Designing a helical minibinder against a DUF4157 domain-containing protein

The site on this DUF4157 domain-containing protein from Flavobacteriaceae combines hydrophobic helices, loops with exposed backbone, and scattered charges. A binder must cover the nonpolar surface without stranding polar groups away from water. All structures and outcomes described here are computed predictions, not experimental measurements.

Target sequence: MRKIIFIIIASLFFKISQAQQNDAQALFYNVGIHSVFSGIGAVINKKPNDKFGKTFLKGFAQGALGGYLVFESKRLIRTFYREDDFVYVWPSKVLNAAGTSITENAVSNINFWEKWHLNIGFNRFEINTKEKFKLKYRIMPFALAGTIVTASQGKFDFERSLKTGTFVFTTDFISPNRVENARVNGRVPLFTNSVLILNNQAGDDALAHELIHTYQYESFSFVNSYLDKPLNDLFANTESGFLKTYNKIFYTDFNFLVVNALFGIEDLNSNTAFDNFFEREADYYSNRFRFD

Starting binder, which meets the site with two helices: EREREREREREREREKERLRKEFRKFLTIFTAISIIYIIKQAYRYNGKLTPPYKFSIIIVVLEAKQVELAFDVYLDKL

Co-folded model of the target and the binder:
């Protein structure tokens, strides 16, 4: 019963905020989502002797900061489009990474500054700034799988990838079942943090729209952090060489399932492929309006 | 004394199994929704289930198994 109520509330939340129509609503969504999930995560990872309410409020406040930085990163993508200048994209990516790092820390119930990451597609670069400074590289396996699928659908665009810090692919493929809507072709089956755009859309808002989808994927990176305590204990105490090696090489992006399920929930409640929250959010930050 | 402690331990194990069953229900729903969406998109854009979409379903199933195992680790550490 409580689980069904949670699913209904989450679904209603997405329906009520169908599209971010102004920056106040966009701020509220990003701060609200990151605050609430960070507060919950902090409590899940609570130290035995700490107070429930204090732990929640600390996580909530840190998640608000993370969510604010994520919001501002999306605004920089809108600036990239509006000014037609790639100079905004890397700063946006770094700001997004800072916001998601703060959210991950809040969910893990650690101080907001302790761990930082930057994801370049499936590549995850990590630093710890509280203890011994240590640079780590790990692979996100589901983002890697998604990138392989995307690569099979298009050609690698080195210039745009370098300018955006994102794996960008282009295609000329037009889906045979897309006669009634020639604007949307060759969609990738996996929602991850790589990009596929039509080659003939060079210089339009398609890239900005797809970059927001990568931020939508990254915004749920904190799902992994809910399991930090038990997984860290497992890996620290295991005698399994396989598990030790796995943890050194891979950061499991558990958010892949969550994001694809949420996208699916929105699509089930939409009349068209473009009438869902995730597509409307991407349109908001790219000034790309479709069928409204 | 000793019987009372055994009963508290059995009660904790029953609660863990209850949580495991409830989580598996949620995981099944999320997995099913993801798979249905992938299939729907395949037919929407291609009129059939093509290999990239079949591979994507396998990826979703593999992740669901990893999520299930991760939650089992969490319950064992409670």

Each design is compared with its parent, the best design so far.

The first design is K40F/P52L/Y53D. Binder K40 forms a salt bridge with target D267, P52 touches target Q153, and Y53 lies against target P189 while hydrogen-bonding to the R187 backbone. The combination is predicted to impair binding severely. No reliable pose emerges, and the three mutations cannot be judged separately.

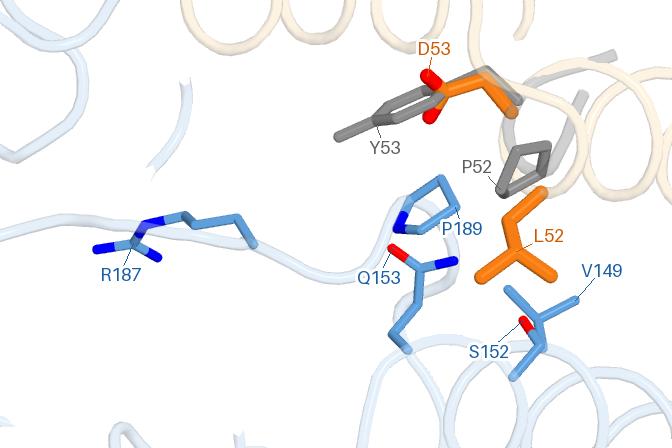
P52L and Y53D overlaid on the parent's pose near target Q153, R187 and P189, with old side chains gray, new ones orange and target residues blue. These views use one predicted model apiece and draw its polar contacts as dashes; some don't hold up in repeat predictions, and the text doesn't count them.

I59Y/E63R alters helix 2, where both original residues contact target F142 and F256, and E63 hydrogen-bonds to the target L257 backbone. Predicted binding is greatly impaired, with no dependable placement. Two larger side chains may crowd this aromatic patch.

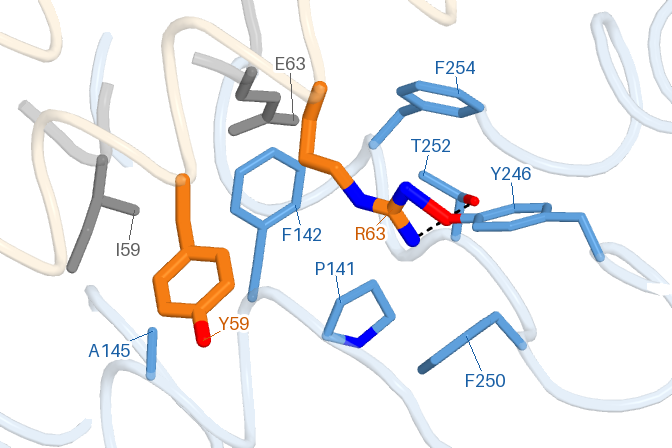
E63R and I59Y beside target F142, A145 and F254.

S56Q/E63Q changes the same glutamate and a serine resting on target P189 and L190. The pair is predicted to improve binding and becomes the parent. Q56 keeps the serine's contacts, while Q63 adds a hydrogen bond to the target D253 backbone. An amide can donate where a carboxylate cannot, though either mutation could supply the gain.

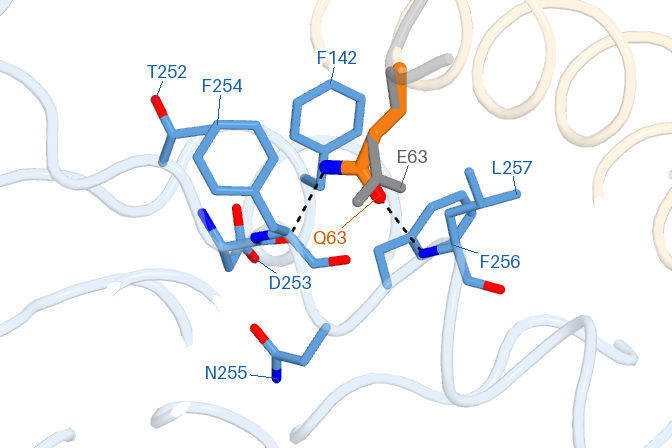
E63Q among target F142, D253, F254 and L257.

Y45H replaces a tyrosine that spans target loop residues S175, V179, V184 and G186, with backbone hydrogen bonds involving S175 and N177. This mutation is predicted to impair binding. Histidine retains only the G186 contact, suggesting that the larger ring holds the binder against the loop.

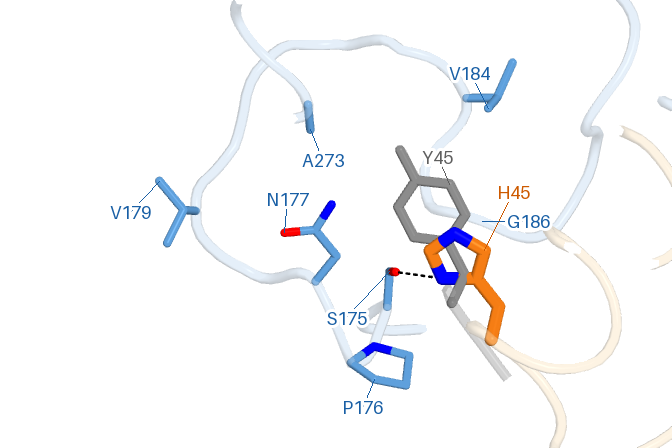
Y45H near target S175, N177, V179 and G186.

Q66M replaces a helix 2 glutamine that touches target F142 and hydrogen-bonds to Y246. Predicted binding improves, and the mutation is carried forward. Methionine keeps the F142 contact without the hydrogen bond, so a flexible nonpolar chain probably suits these aromatic surroundings better than an amide.

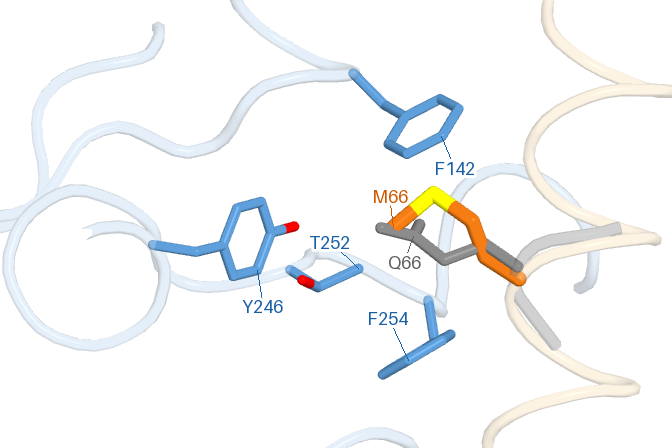
Q66M beside target F142, Y246 and F254.

In I38V/V67T, the original isoleucine only grazes target N260, and the valine leans on target F254. Predicted binding is essentially unchanged, so the parent stays. Both contacts persist, plausibly because threonine shares valine's shape and position 38 is marginal.

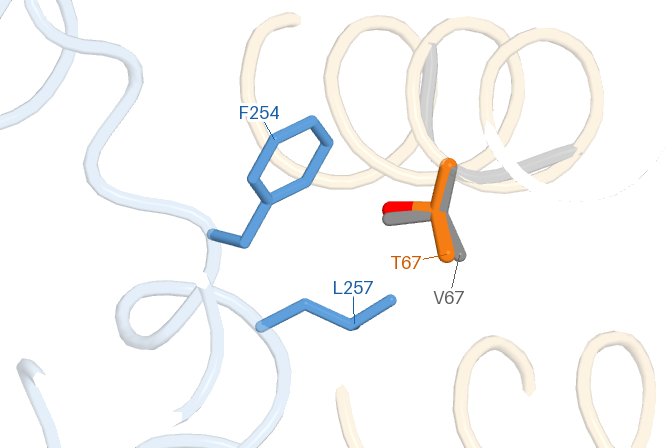
V67T next to target F254 and L257.

S34A/Q63D/V73A shortens three side chains. S34 hydrogen-bonds to the target A261 backbone, Q63 to the target D253 and L257 backbones, and V73 touches target P230 and L234. Together they are predicted to improve binding, giving a new parent. A34 sits against target N260 and A261, D63 keeps the L257 bond, and A73 retains P230. Binder F30 and T31 also reach target L257, perhaps because the helices settle closer, but no single mutation can be credited.

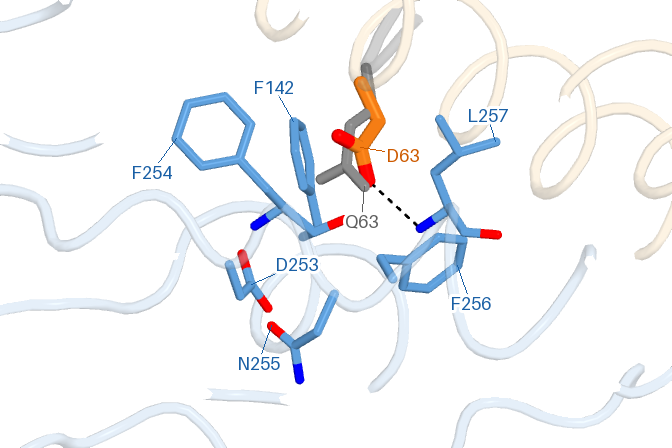
Q63D among target F142, F254 and L257.

Y45T/V60M changes the loop-binding tyrosine and a valine that contacts target F256 and N260. The design is predicted to impair binding. M60 adds target L257, but T45 merely brushes target F173, and binder N46 and Y53 lose their hydrogen bonds to target G186. As with histidine, losing the large ring is a likely cause.

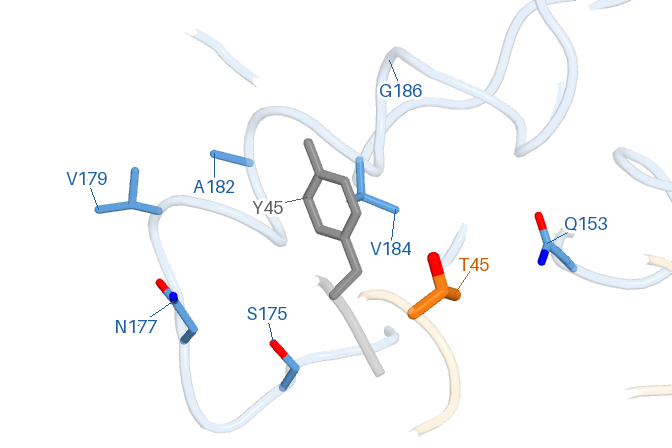
Y45T near target S175, N177, V179 and G186.

A34P/Y37R/F55G alters both helices. A34 touches target N260 and A261, Y37 covers target F263, G264 and D267, and F55 rests on target V149. Binding is again predicted to be impaired. R37 forms a salt bridge with target D267, but binder K40 loses its own, and G55 makes no lasting contact. Proline and glycine may also destabilize the helices.

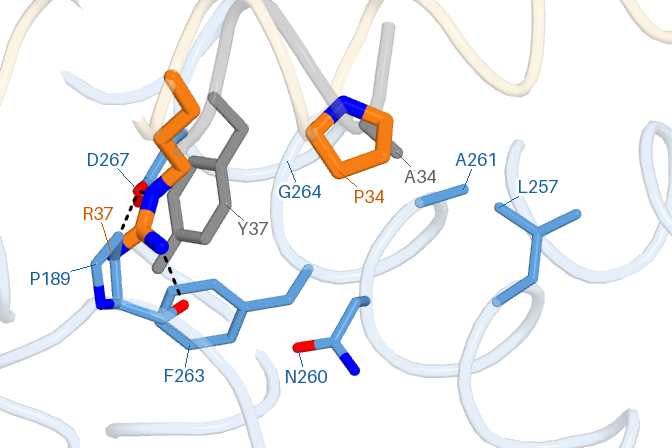
Y37R and A34P near target A261, F263 and D267.

Y53I/F71Q replaces a tyrosine now hydrogen-bonded to the target G186 and V188 backbones, along with a phenylalanine that skims target L227. The predicted impairment is large. I53 keeps only a nonpolar contact with target V188, and Q71 has no stable partner. Isoleucine lacks the hydroxyl, which probably loosens the hold on the loop, although F71Q may contribute.

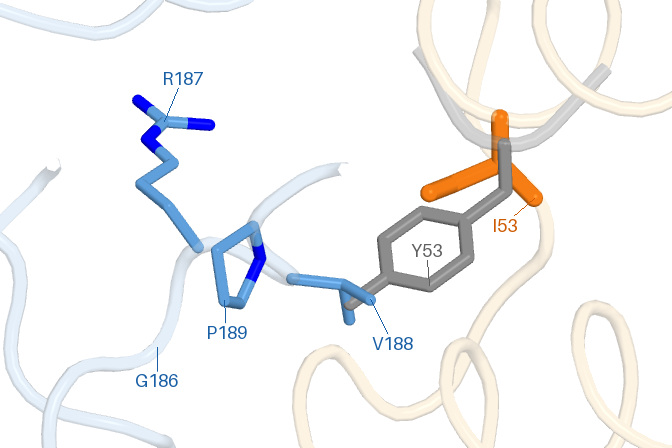
Y53I beside target G186, V188 and P189.

K40Y changes only the helix 1 lysine paired with target D267. It is predicted to impair binding sharply, leaving no credible pose. The lost positive charge, the added ring, or both may be responsible, consistent with the earlier design containing K40F.

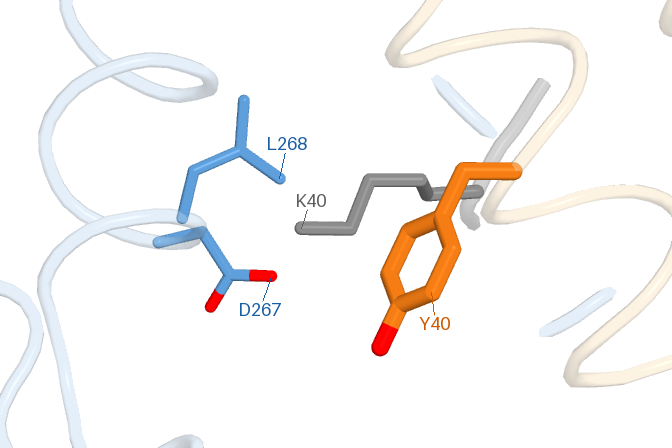
K40Y near target D267 and L268.

Q56S/K77N restores the starting serine and changes a lysine near the end of helix 2. In this parent, Q56 contacts target P189, F191 and F256 and hydrogen-bonds to N260 and the L190 backbone. K77 pairs with target D233, though it also approaches the like charge of K229. The pair is predicted to impair binding. S56 touches only target P189 and L190, and N77 loses the salt bridge, so either loss could matter.

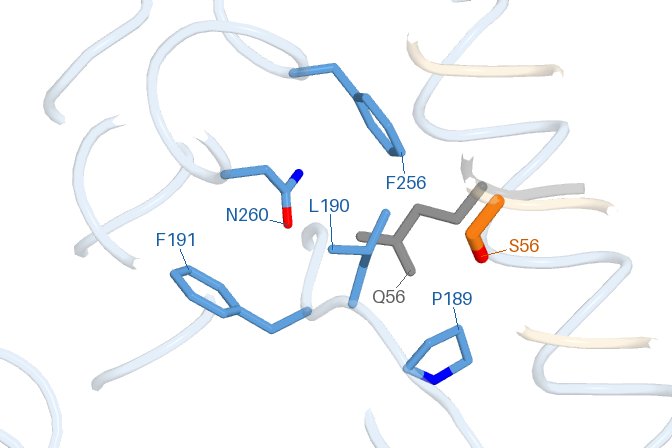
Q56S among target P189, L190, F191 and N260.

L27M/L69E replaces two leucines, the first glancing off target L257 and the second lying against target L234. Predicted binding is impaired. M27 remains marginal, while E69 has no persistent contact, as might be expected of a carboxylate facing leucine. Binder Y45 also loses loop contacts, which these local changes do not explain.

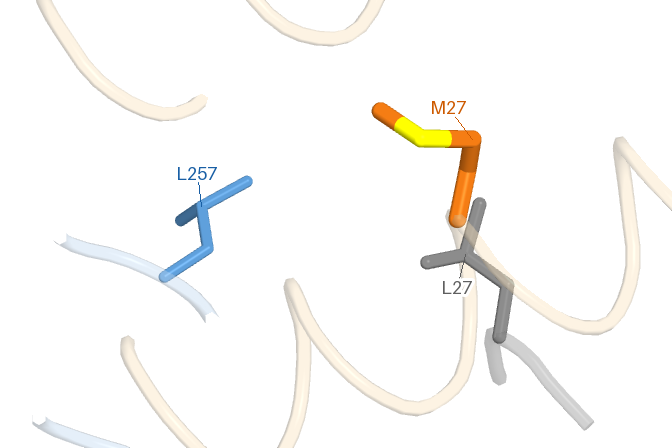
L27M beside target L257.

Y37R/A70T revisits the tyrosine over target F263 and G264 and changes an alanine against target L227 and L231. This design is predicted to impair binding greatly. R37 hydrogen-bonds to target N260 and T70 keeps the alanine's neighbors, but binder Q56 loses its hydrogen bonds and F55 leaves target V149. The interface may have shifted in response to either mutation.

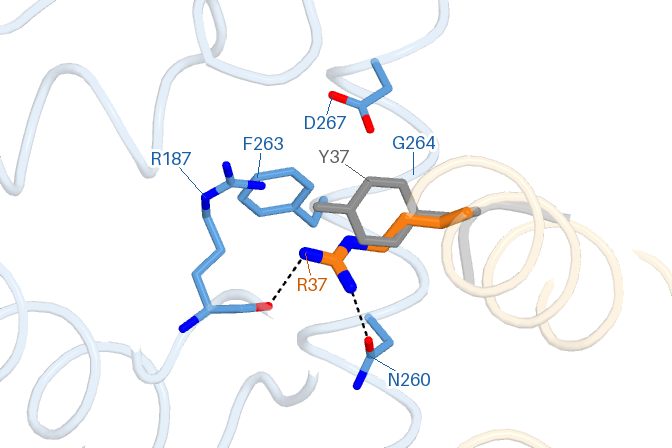
Y37R near target N260, F263, G264 and D267.

D63Y replaces the aspartate that sits among target F142, F254 and L257 and bonds to the L257 backbone. A severe impairment of binding is predicted, with no trustworthy pose. Since glutamate, glutamine and aspartate all fit, this spot seems to need a modestly sized hydrogen-bond acceptor despite its aromatic lining.

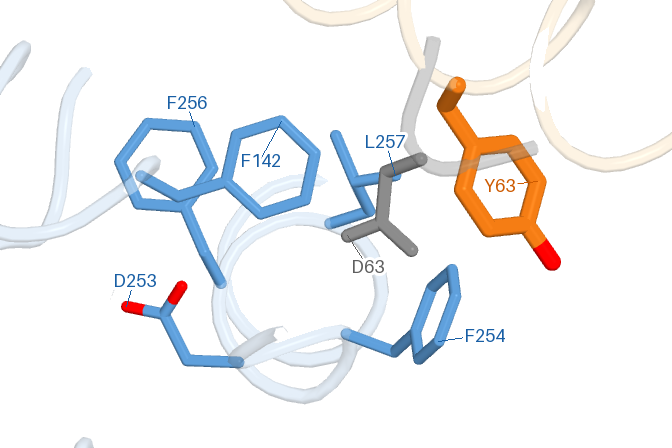
D63Y among target F142, F254, F256 and L257.

P52K/L62R replaces a proline against target V149 and Q153 and a leucine that lightly touches target F142. Predicted binding is strongly impaired, and the binder finds no convincing position. Long cationic chains may be ill suited to these largely nonpolar neighbors, though their effects are not separated.

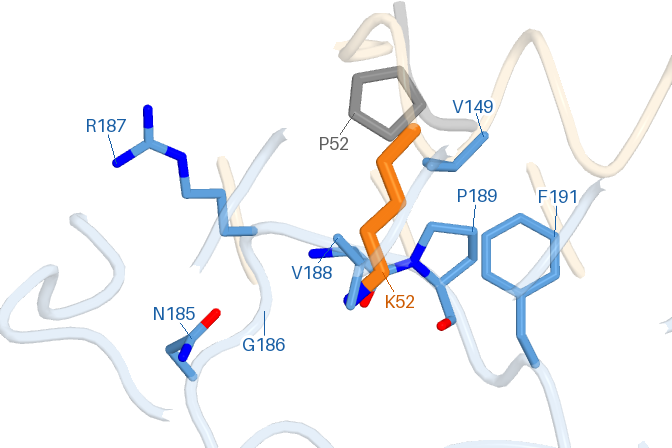
P52K overlaid on the parent's pose near target V149, G186 and P189.

The best design overall carries S34A/S56Q/E63D/Q66M/V73A. It is predicted to bind far better than the start, with a confidently modelled interface.

Final binder: EREREREREREREREKERLRKEFRKFLTIFTAIAIIYIIKQAYRYNGKLTPPYKFQIIIVVLDAKMVELAFDAYLDKL

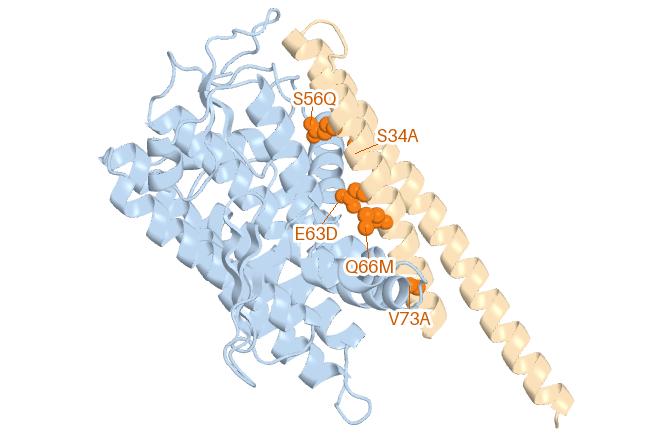
The final complex, with the target pale blue, the binder pale orange and side chains that differ from the start as orange spheres.

The predictions favor a nonpolar surface secured by well-placed polar groups. On binder helix 1, F30, I33, A34 and Y37 cover the target stretch from L257 to I265, K40 and R44 pair with target D267, and Y45 lays a large ring against the target loop near V179. On helix 2, Y53 and Q56 hydrogen-bond to the target backbone between G186 and L190, and a compact acceptor at 63 meets the target L257 backbone. Nonpolar I59, V60, M66 and L69 cover hydrophobic target residues including F142, F256, F254 and L234.

The clearest things to avoid, according to the predictions, are tyrosine at binder positions 40 or 63 and smaller residues at 45. Evidence from combined mutations also cautions against arginine at 37, replacing P52 or Y53, introducing charge at 62 or 69, and placing proline or glycine within the helices.